Interviewer: What is the target, and where does the binder sit on it?

Designer: The target is a carrier domain-containing protein, possibly just one domain of it. A 91-residue minibinder sits against a mostly helical site that mixes hydrophobic and acidic side chains and takes in a few loop residues.

Interviewer: The target's sequence is: MSAELPTVEELATQLQAVSGADEVDVDAALLQLSDVDSLDLMEWLYGFQNQYPHIPADESLFKDIDDSTTLRTVHQRLLDLVPAAG

The binder starts as: SSNLPPRMRFKKQTEDILEIEFTFTNGIIVNAVIIRDKKDPTRVFVTLEARGEIVRFVLTGVGPTFSKATKFEILIQVMKVIEPLLEKLAQ

In silico complex, binder last:
């Protein structure tokens, strides 16, 4: 299970690495993370697709981003993409 | 059609203009200039340039300011146009 799909904390670590942010609170709104910009999110998505090519992650993970969208939200959308694995 | 990540950077960001450089691992560089339509801020004019090839198009229904969410939306749509251009240029 964990080898096929990262935890929300692993996603936070990956976003920290891409963005250079000191900490990424998984429950903070992505739009409010001042150290994470649009290119960081794009770079994160590409890196994720490269690392987990069997998961059909795409831009839909970030659909309709608003002030309520957190990394935990994105992680839940990722879980919803892999129903056959579950 | 492998999903190879480009290196991406903003060369310019203003309220109305984004300039982005995409550098792909095969050595192709795509320059994008994105200009928000002042008459209808949900529209942006996009010009892509790579190895002398120029592609121009309009994206509609985007957010009316260059917020983080809107920039991400624009980047996704621009990449969908870049992908076939890269395939053409890589021949």
């Amino acid at each position: 299970m964990s080898a096929e799909l990262p935890t929300v904390e692993e996603l936070a670590t990956q976003l920290q690495a891409v963005s250079g942010a000191d900490e990424v609170d998984v429950d903070a709104a992505l739009l409010q993370l001042s150290d994470v910009d649009s290119l960081d999110l794009m770079e994160w998505l590409y890196g994720f697709q490269n690392q987990y090519p069997h998961i059909p992650a795409d831009e839909s993970l970030f659909k309709d981003i608003d002030d309520s969208t957190t990394l935990r939200t994105v992680h839940q959308r990722l879980l919803d993409l892999v129903p056959a694995a579950g | 059609s492998s999903n190879l990540p480009p290196r991406m950077r903003f060369k310019k960001q203003t309220e109305d203009i984004l300039e982005i450089e995409f550098t792909f691992t095969n050595g192709i560089i795509v320059n994008a200039v994105i200009i928000r339509d002042k008459k209808d801020p949900t529209r942006v004019f996009v010009t892509l340039e790579a190895r002398g090839e120029i592609v121009r198009f309009v994206l509609t229904g985007v957010g009316p300011t260059f917020s983080k969410a809107t920039k991400f939306e624009i980047l996704i749509q621009v990449m969908k146009v870049i992908e076939p251009l890269l395939e053409k240029l890589a021949q």

How do they meet?

Designer: The binder's helix lies across target residues including Leu31, Ser38, Met42 and Phe62. Its first strand covers the target's Leu39 and Glu43, and the preceding loop rests on the target's Tyr46. All the structures and outcomes here are computed predictions about the interface, not measurements.

Interviewer: The first trial puts lysine in place of Ala69, in the binder's helix. What happens?

Designer: It is predicted to boost binding. Lysine keeps alanine's contact with the target's Leu31 and adds a hydrogen bond to the backbone of Ile65, which its long reach and amino group allow. That bond may explain the gain, though new contacts also appear elsewhere. Lys69 is carried forward.

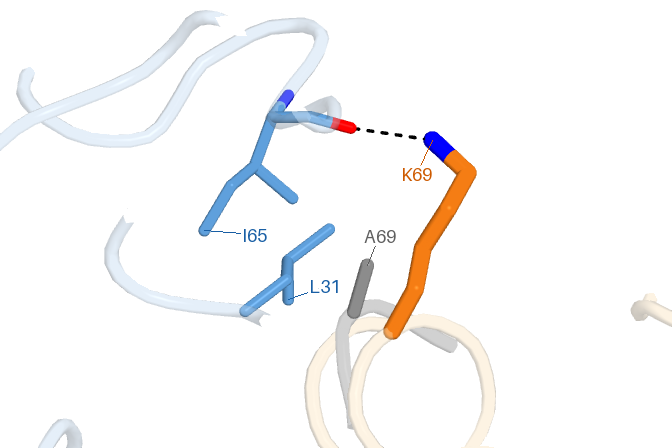
Lysine in place of Ala69 near the target's Leu31 and Ile65, with the old side chain gray, the new one orange and target residues blue. The close-ups each come from a single predicted structure, whose polar contacts are dashed; a bond that most other predictions lack is treated as absent in the text.

Interviewer: What about leucine in place of Ser2, in the binder's opening loop?

Designer: Predicted affinity is about level with the best design so far. Neither side chain makes lasting contact with the target, so the added hydrophobic surface apparently has nothing to cover. Serine stays.

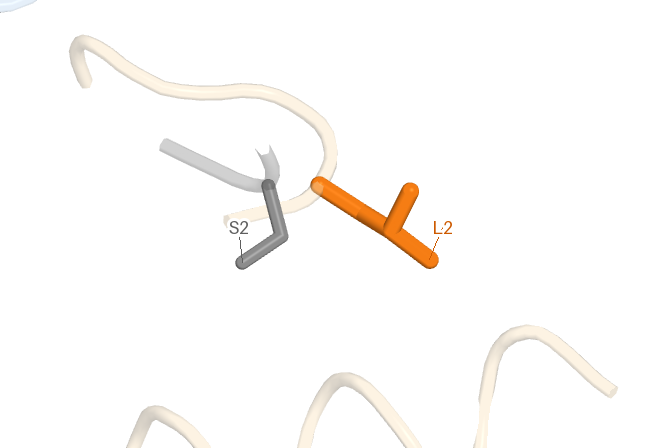
Leucine in place of Ser2, with the old binder laid onto the new pose and no target residue close enough to draw.

Interviewer: And methionine in place of Ile20, on the binder's second strand?

Designer: That makes a poorer predicted binder. Isoleucine grazes the target's Leu39, whereas methionine finds no steady partner, and contacts elsewhere with the target's Ser38 and Asn50 disappear. The branched isoleucine may help hold the binder's shape, and it stays.

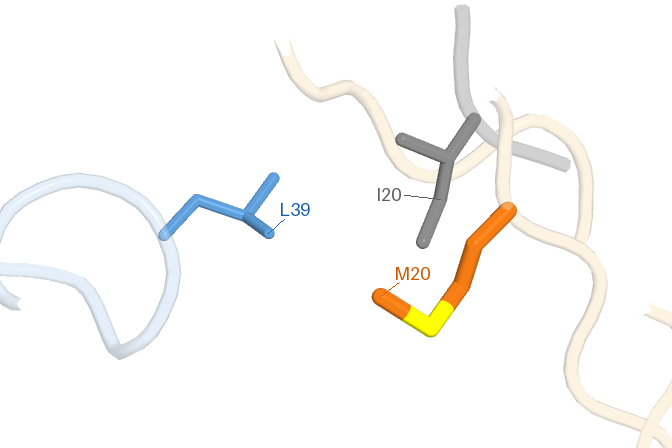
Methionine in place of Ile20, beside the target's Leu39.

Interviewer: Back in the binder's loop, how does arginine fare in place of Pro5?

Designer: It is expected to reduce affinity. Proline lies against the target's Tyr46 and Asn50, while arginine meets Gly47 instead. A rigid proline ring probably suits that aromatic surface better than a long, charged chain does, and proline is kept.

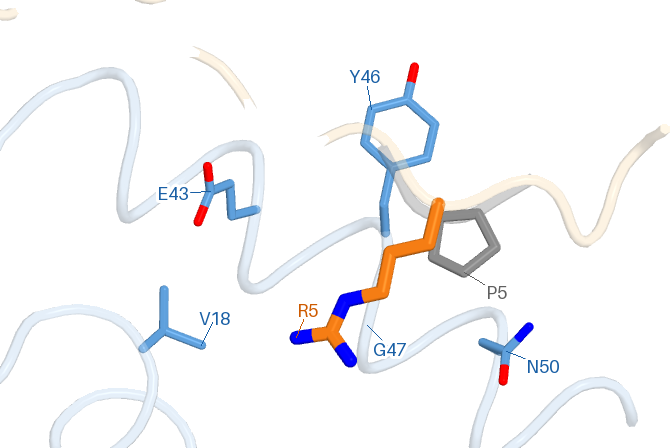
Arginine in place of Pro5, with target residues including Tyr46, Gly47 and Asn50.

Interviewer: What does isoleucine do in place of Phe10, on the binder's first strand?

Designer: Predicted affinity is lower, so the replacement is dropped. Both residues touch the target's Leu39. Elsewhere, a salt bridge to the target's Asp37 appears, but the binder's Met79 and Glu83 lose contact with the target's Met42 and Tyr46, respectively. The contacts offer no clear cause.

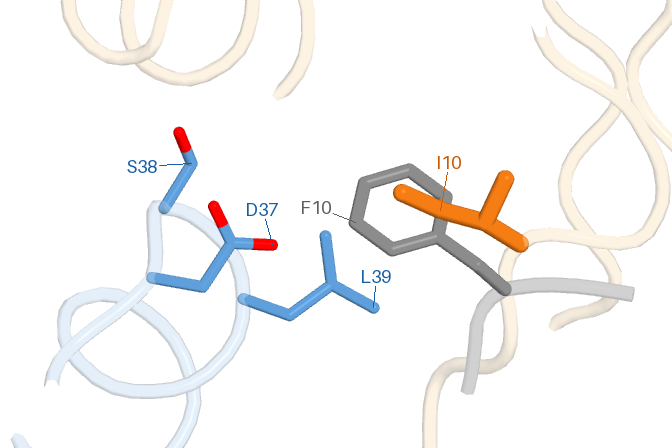
Isoleucine in place of Phe10, near the target's Asp37, Ser38 and Leu39.

Interviewer: And leucine in place of Phe72, in the binder's helix?

Designer: It is expected to enhance affinity. Leucine nestles against the target's Leu41, Met42 and Phe62, as phenylalanine does, and also meets Ile65. The smaller side chain seems to fit this hydrophobic patch well enough to outweigh losses elsewhere, including a salt bridge from the binder's Lys80 to the target's Glu59. Leu72 joins Lys69 in the best design so far.

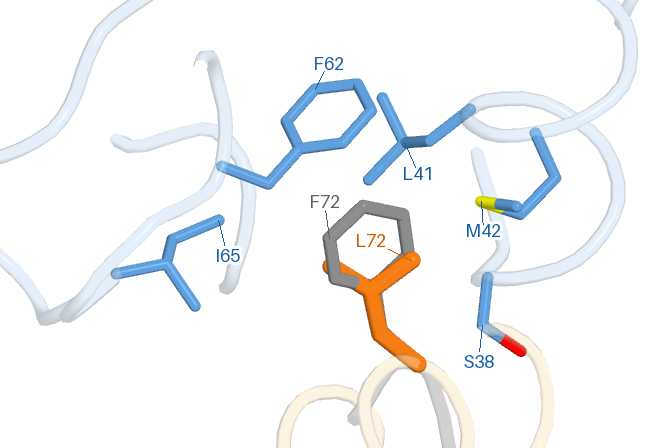
Leucine in place of Phe72, among the target's Leu41, Met42, Phe62 and Ile65.

Interviewer: A turn along that helix, what comes of tryptophan in place of Lys68?

Designer: Predicted affinity is far lower. Lysine hydrogen-bonds to the target's backbone at Leu30, Leu31, Leu33 and Val36, while lying along Leu31, Asp37 and Ser38. Tryptophan adds hydrophobic contacts but keeps only the bond to Val36. The extra packing apparently cannot make up for an amino group surrounded by backbone oxygens.

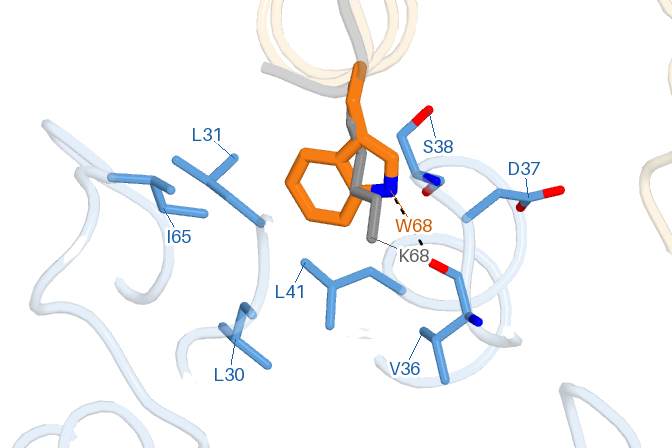
Tryptophan in place of Lys68, with target residues including Leu30, Leu31, Val36, Leu41 and Ile65.

Interviewer: How about histidine in place of Lys68?

Designer: It is predicted to diminish binding. Histidine still lies along the target's Leu31, Asp37 and Ser38, but it too bonds only to Val36. Its ring probably cannot donate hydrogen bonds in as many directions as lysine's tip.

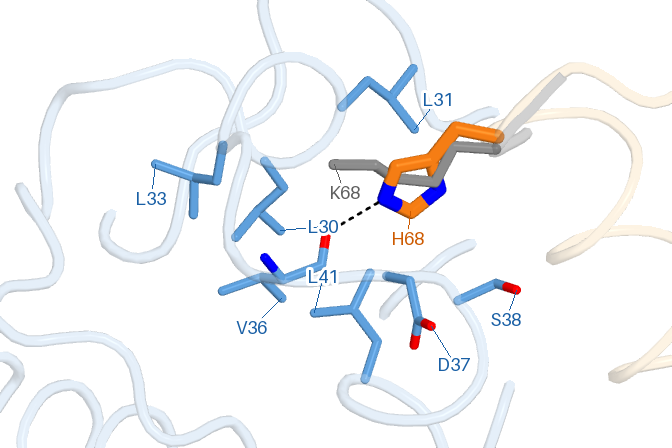
Histidine in place of Lys68, with target residues including Leu30, Leu31, Leu33 and Val36.

Interviewer: And valine in place of Lys68?

Designer: This is also a poorer predicted binder. Valine preserves the packing, but its side chain cannot form hydrogen bonds, which likely explains the drop. A new salt bridge between the binder's Lys71 and the target's Asp37 does not appear to compensate. Lys68 stays.

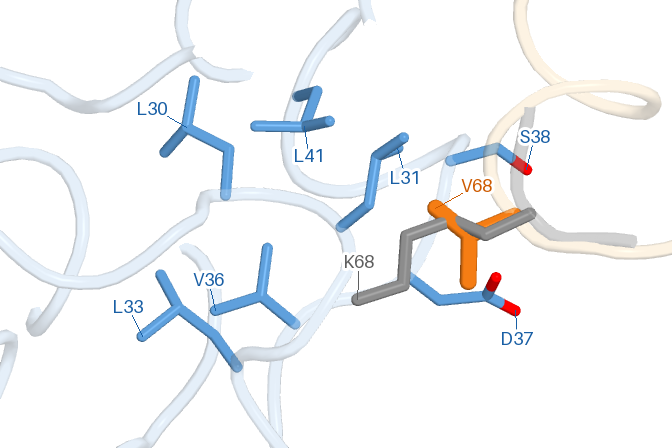
Valine in place of Lys68, with target residues including Leu31, Asp37 and Ser38.

Interviewer: The next trial puts glutamine in place of Phe10 on the binder's strand. What is the result?

Designer: Predicted affinity is higher, and Gln10 is carried forward. Glutamine only brushes the target's Leu39, where phenylalanine packs against it, and the binder's Lys68 gains a backbone hydrogen bond to the target's Ser38. Given isoleucine's result, a flexible polar residue may let the neighbouring helix settle better than a hydrophobic one does.

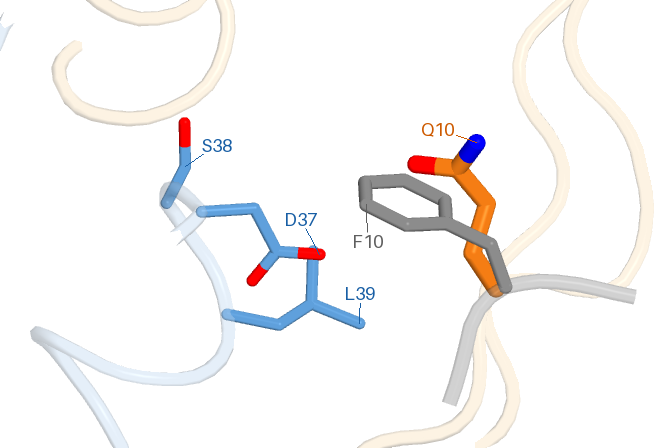
Glutamine in place of Phe10, near the target's Asp37, Ser38 and Leu39.

Interviewer: What happens with proline in place of the binder's Leu72?

Designer: It is expected to reduce affinity sharply. Leucine sits against the target's Leu41, Met42, Phe62 and Ile65, but the proline variant cannot be placed reliably, so its contacts are unknown. Proline lacks the backbone hydrogen a helix relies on and may distort this one. Leucine is retained.

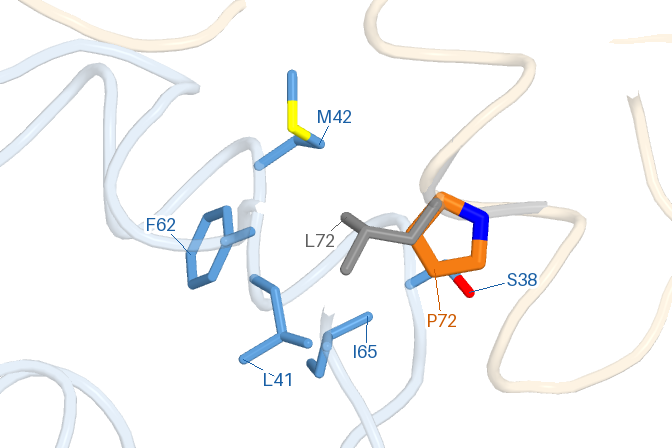
Proline in place of Leu72, laid onto the earlier design's pose near the target's Leu41, Met42, Phe62 and Ile65.

Interviewer: And valine in place of Met8, on the binder's first strand?

Designer: That is a much poorer predicted binder. Methionine stretches across the target's Leu39, Met42, Glu43 and Tyr46. Valine keeps Leu39 and Glu43, including a backbone hydrogen bond to the latter, but seems too short to reach the others. The binder's Ile20 also loses touch with the target's Leu39.

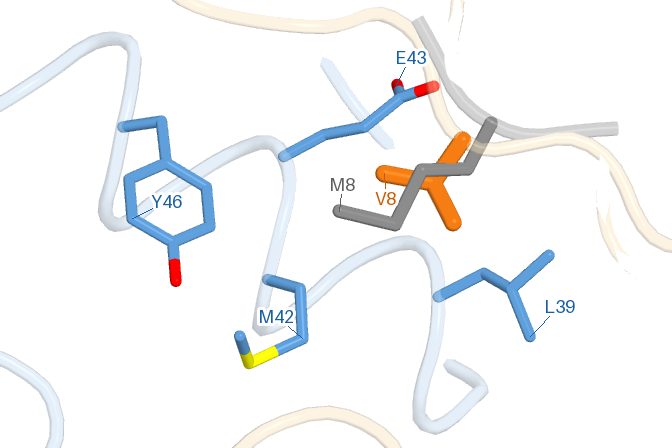
Valine in place of Met8, facing the target's Leu39, Met42, Glu43 and Tyr46.

Interviewer: What about isoleucine in place of Met8?

Designer: Predicted affinity is essentially unchanged. Like valine, isoleucine gives up the target's Tyr46, but it still reaches Met42. The comparison suggests that covering Met42 is the more important job at this position. Methionine remains in the best design so far.

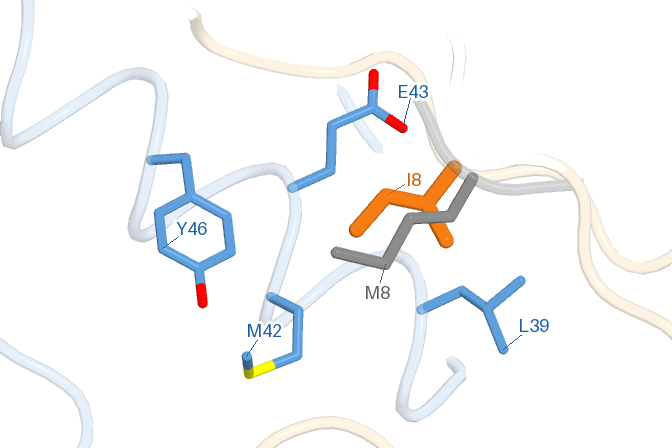
Isoleucine in place of Met8, facing the target's Leu39, Met42, Glu43 and Tyr46.

Interviewer: How does glutamate do in place of Asn3, in the binder's loop?

Designer: It is expected to leave affinity about the same. Asparagine only skims the target's Tyr46, Gln49 and Asn50, and glutamate holds no steady contact, so there is probably little to lose. Asparagine stays.

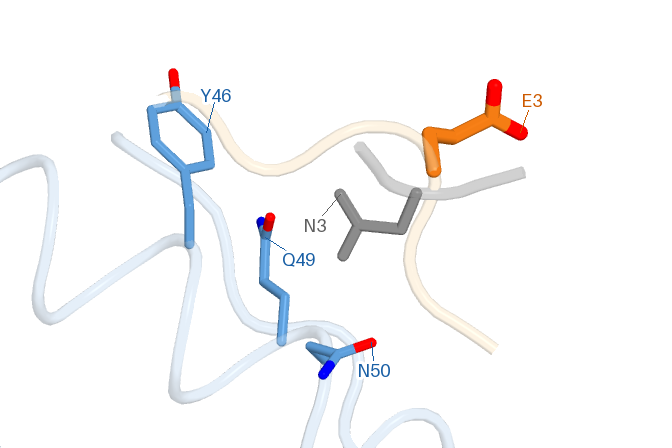
Glutamate in place of Asn3, near the target's Tyr46, Gln49 and Asn50.

Interviewer: And threonine in place of Lys71, in the binder's helix?

Designer: It is a comparable predicted binder, and the replacement is not kept. Both side chains rest on the target's Ser38, a contact that apparently needs neither lysine's length nor its charge.

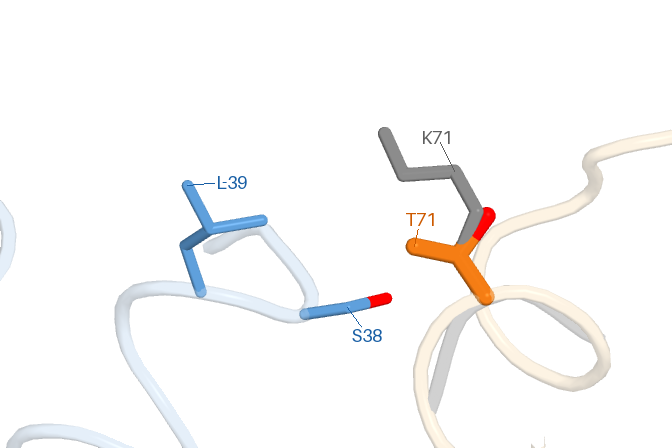
Threonine in place of Lys71, beside the target's Ser38 and Leu39.

Interviewer: What does arginine do in place of the binder's Met8?

Designer: It is predicted to diminish binding greatly. Arginine holds none of methionine's contacts, not even with the target's oppositely charged Glu43. It has the length, but its charge is probably unwelcome against the target's hydrophobic Leu39 and Met42. Methionine stays.

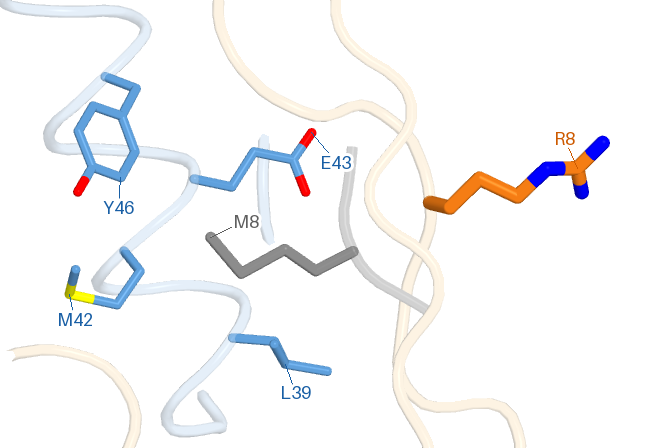
Arginine in place of Met8, with the target's Leu39, Met42, Glu43 and Tyr46.

Interviewer: And tyrosine in place of the binder's Lys69?

Designer: Predicted affinity is much lower, so lysine is kept. Tyrosine touches the target's Leu31 and Ile65 but loses the hydrogen bond to the Ile65 backbone. Alanine lacks that bond too, which supports the idea that it matters, and the ring's bulk may add a further cost.

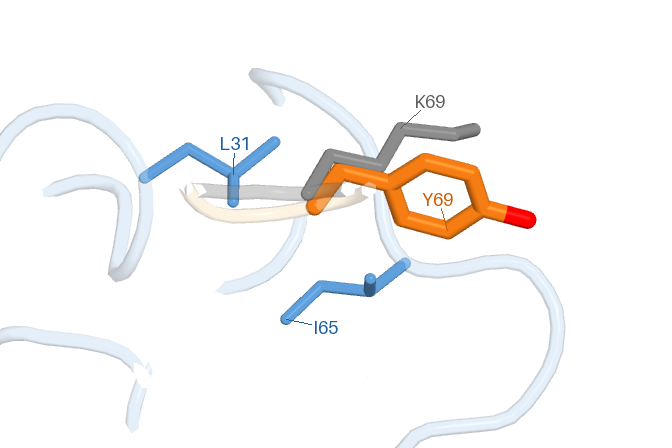
Tyrosine in place of Lys69, beside the target's Leu31 and Ile65.

Interviewer: What about tyrosine in place of its neighbour, Lys68?

Designer: That is expected to reduce affinity steeply. Tyrosine adds contact with the target's Leu41 but forfeits all of lysine's hydrogen bonds. As with tryptophan, a large ring seems ill suited to this nook of backbone oxygens. Lysine remains.

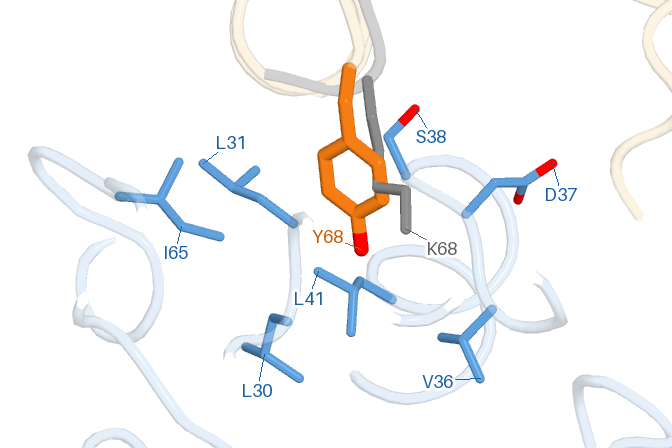
Tyrosine in place of Lys68, with target residues including Leu31, Asp37, Ser38 and Leu41.

Interviewer: How does asparagine fare in place of Glu83, farther along the binder's helix?

Designer: Predicted affinity hardly moves, and glutamate stays. It sits near the target's Glu59, which is also negative, while asparagine has no steady partner. Removing the like charge brings no evident benefit, perhaps because water already screens the repulsion.

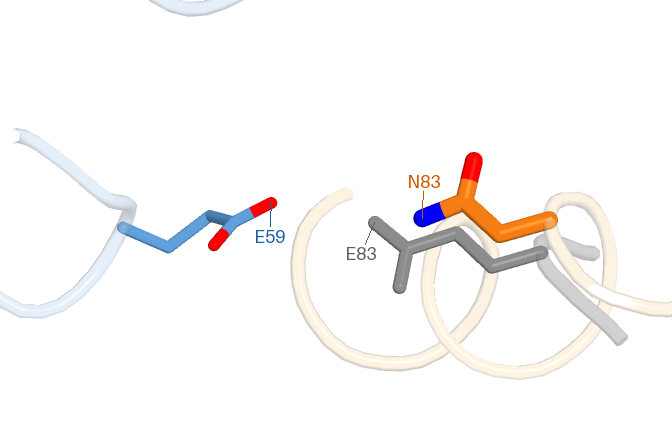
Asparagine in place of Glu83, near the target's Glu59.

Interviewer: Which design is best overall?

Designer: The one with glutamine in place of Phe10, lysine in place of Ala69 and leucine in place of Phe72. Its predicted affinity is far higher than the starting design's, and its interface is modelled with confidence.

Its sequence is: SSNLPPRMRQKKQTEDILEIEFTFTNGIIVNAVIIRDKKDPTRVFVTLEARGEIVRFVLTGVGPTFSKKTKLEILIQVMKVIEPLLEKLAQ

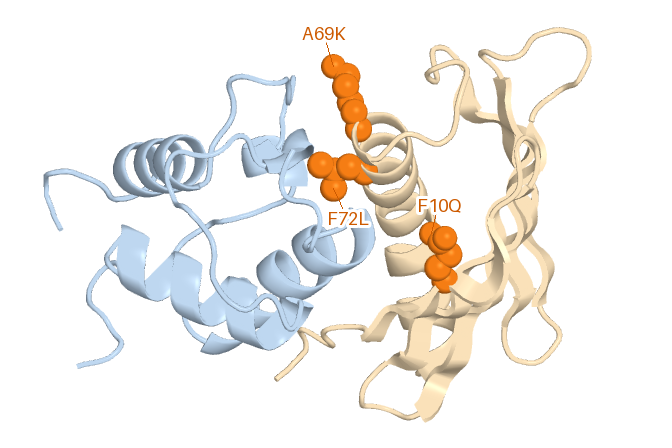
The whole final complex, with the target pale blue, the binder pale orange and the side chains that differ from the start as orange spheres.

Interviewer: So what does this target want from a binder?

Designer: The predictions favor hydrogen bonds to its backbone alongside well-fitted hydrophobic packing. On the binder's helix, that means lysine at 68 for the target's backbone between Leu30 and Val36, lysine at 69 for the backbone of Ile65, and leucine at 72 for the patch around Leu41, Met42 and Phe62. Binder position 8 does best with a hydrophobic side chain that reaches the target's Met42, either methionine or isoleucine. In supporting roles, the binder's Pro5, Gln10 and Ile20 are preferred over the alternatives tried, while positions 2, 3, 71 and 83 appear indifferent to their replacements.

The predictions argue most strongly against large aromatic rings at binder positions 68 and 69, proline at 72, and a short or positively charged side chain at 8.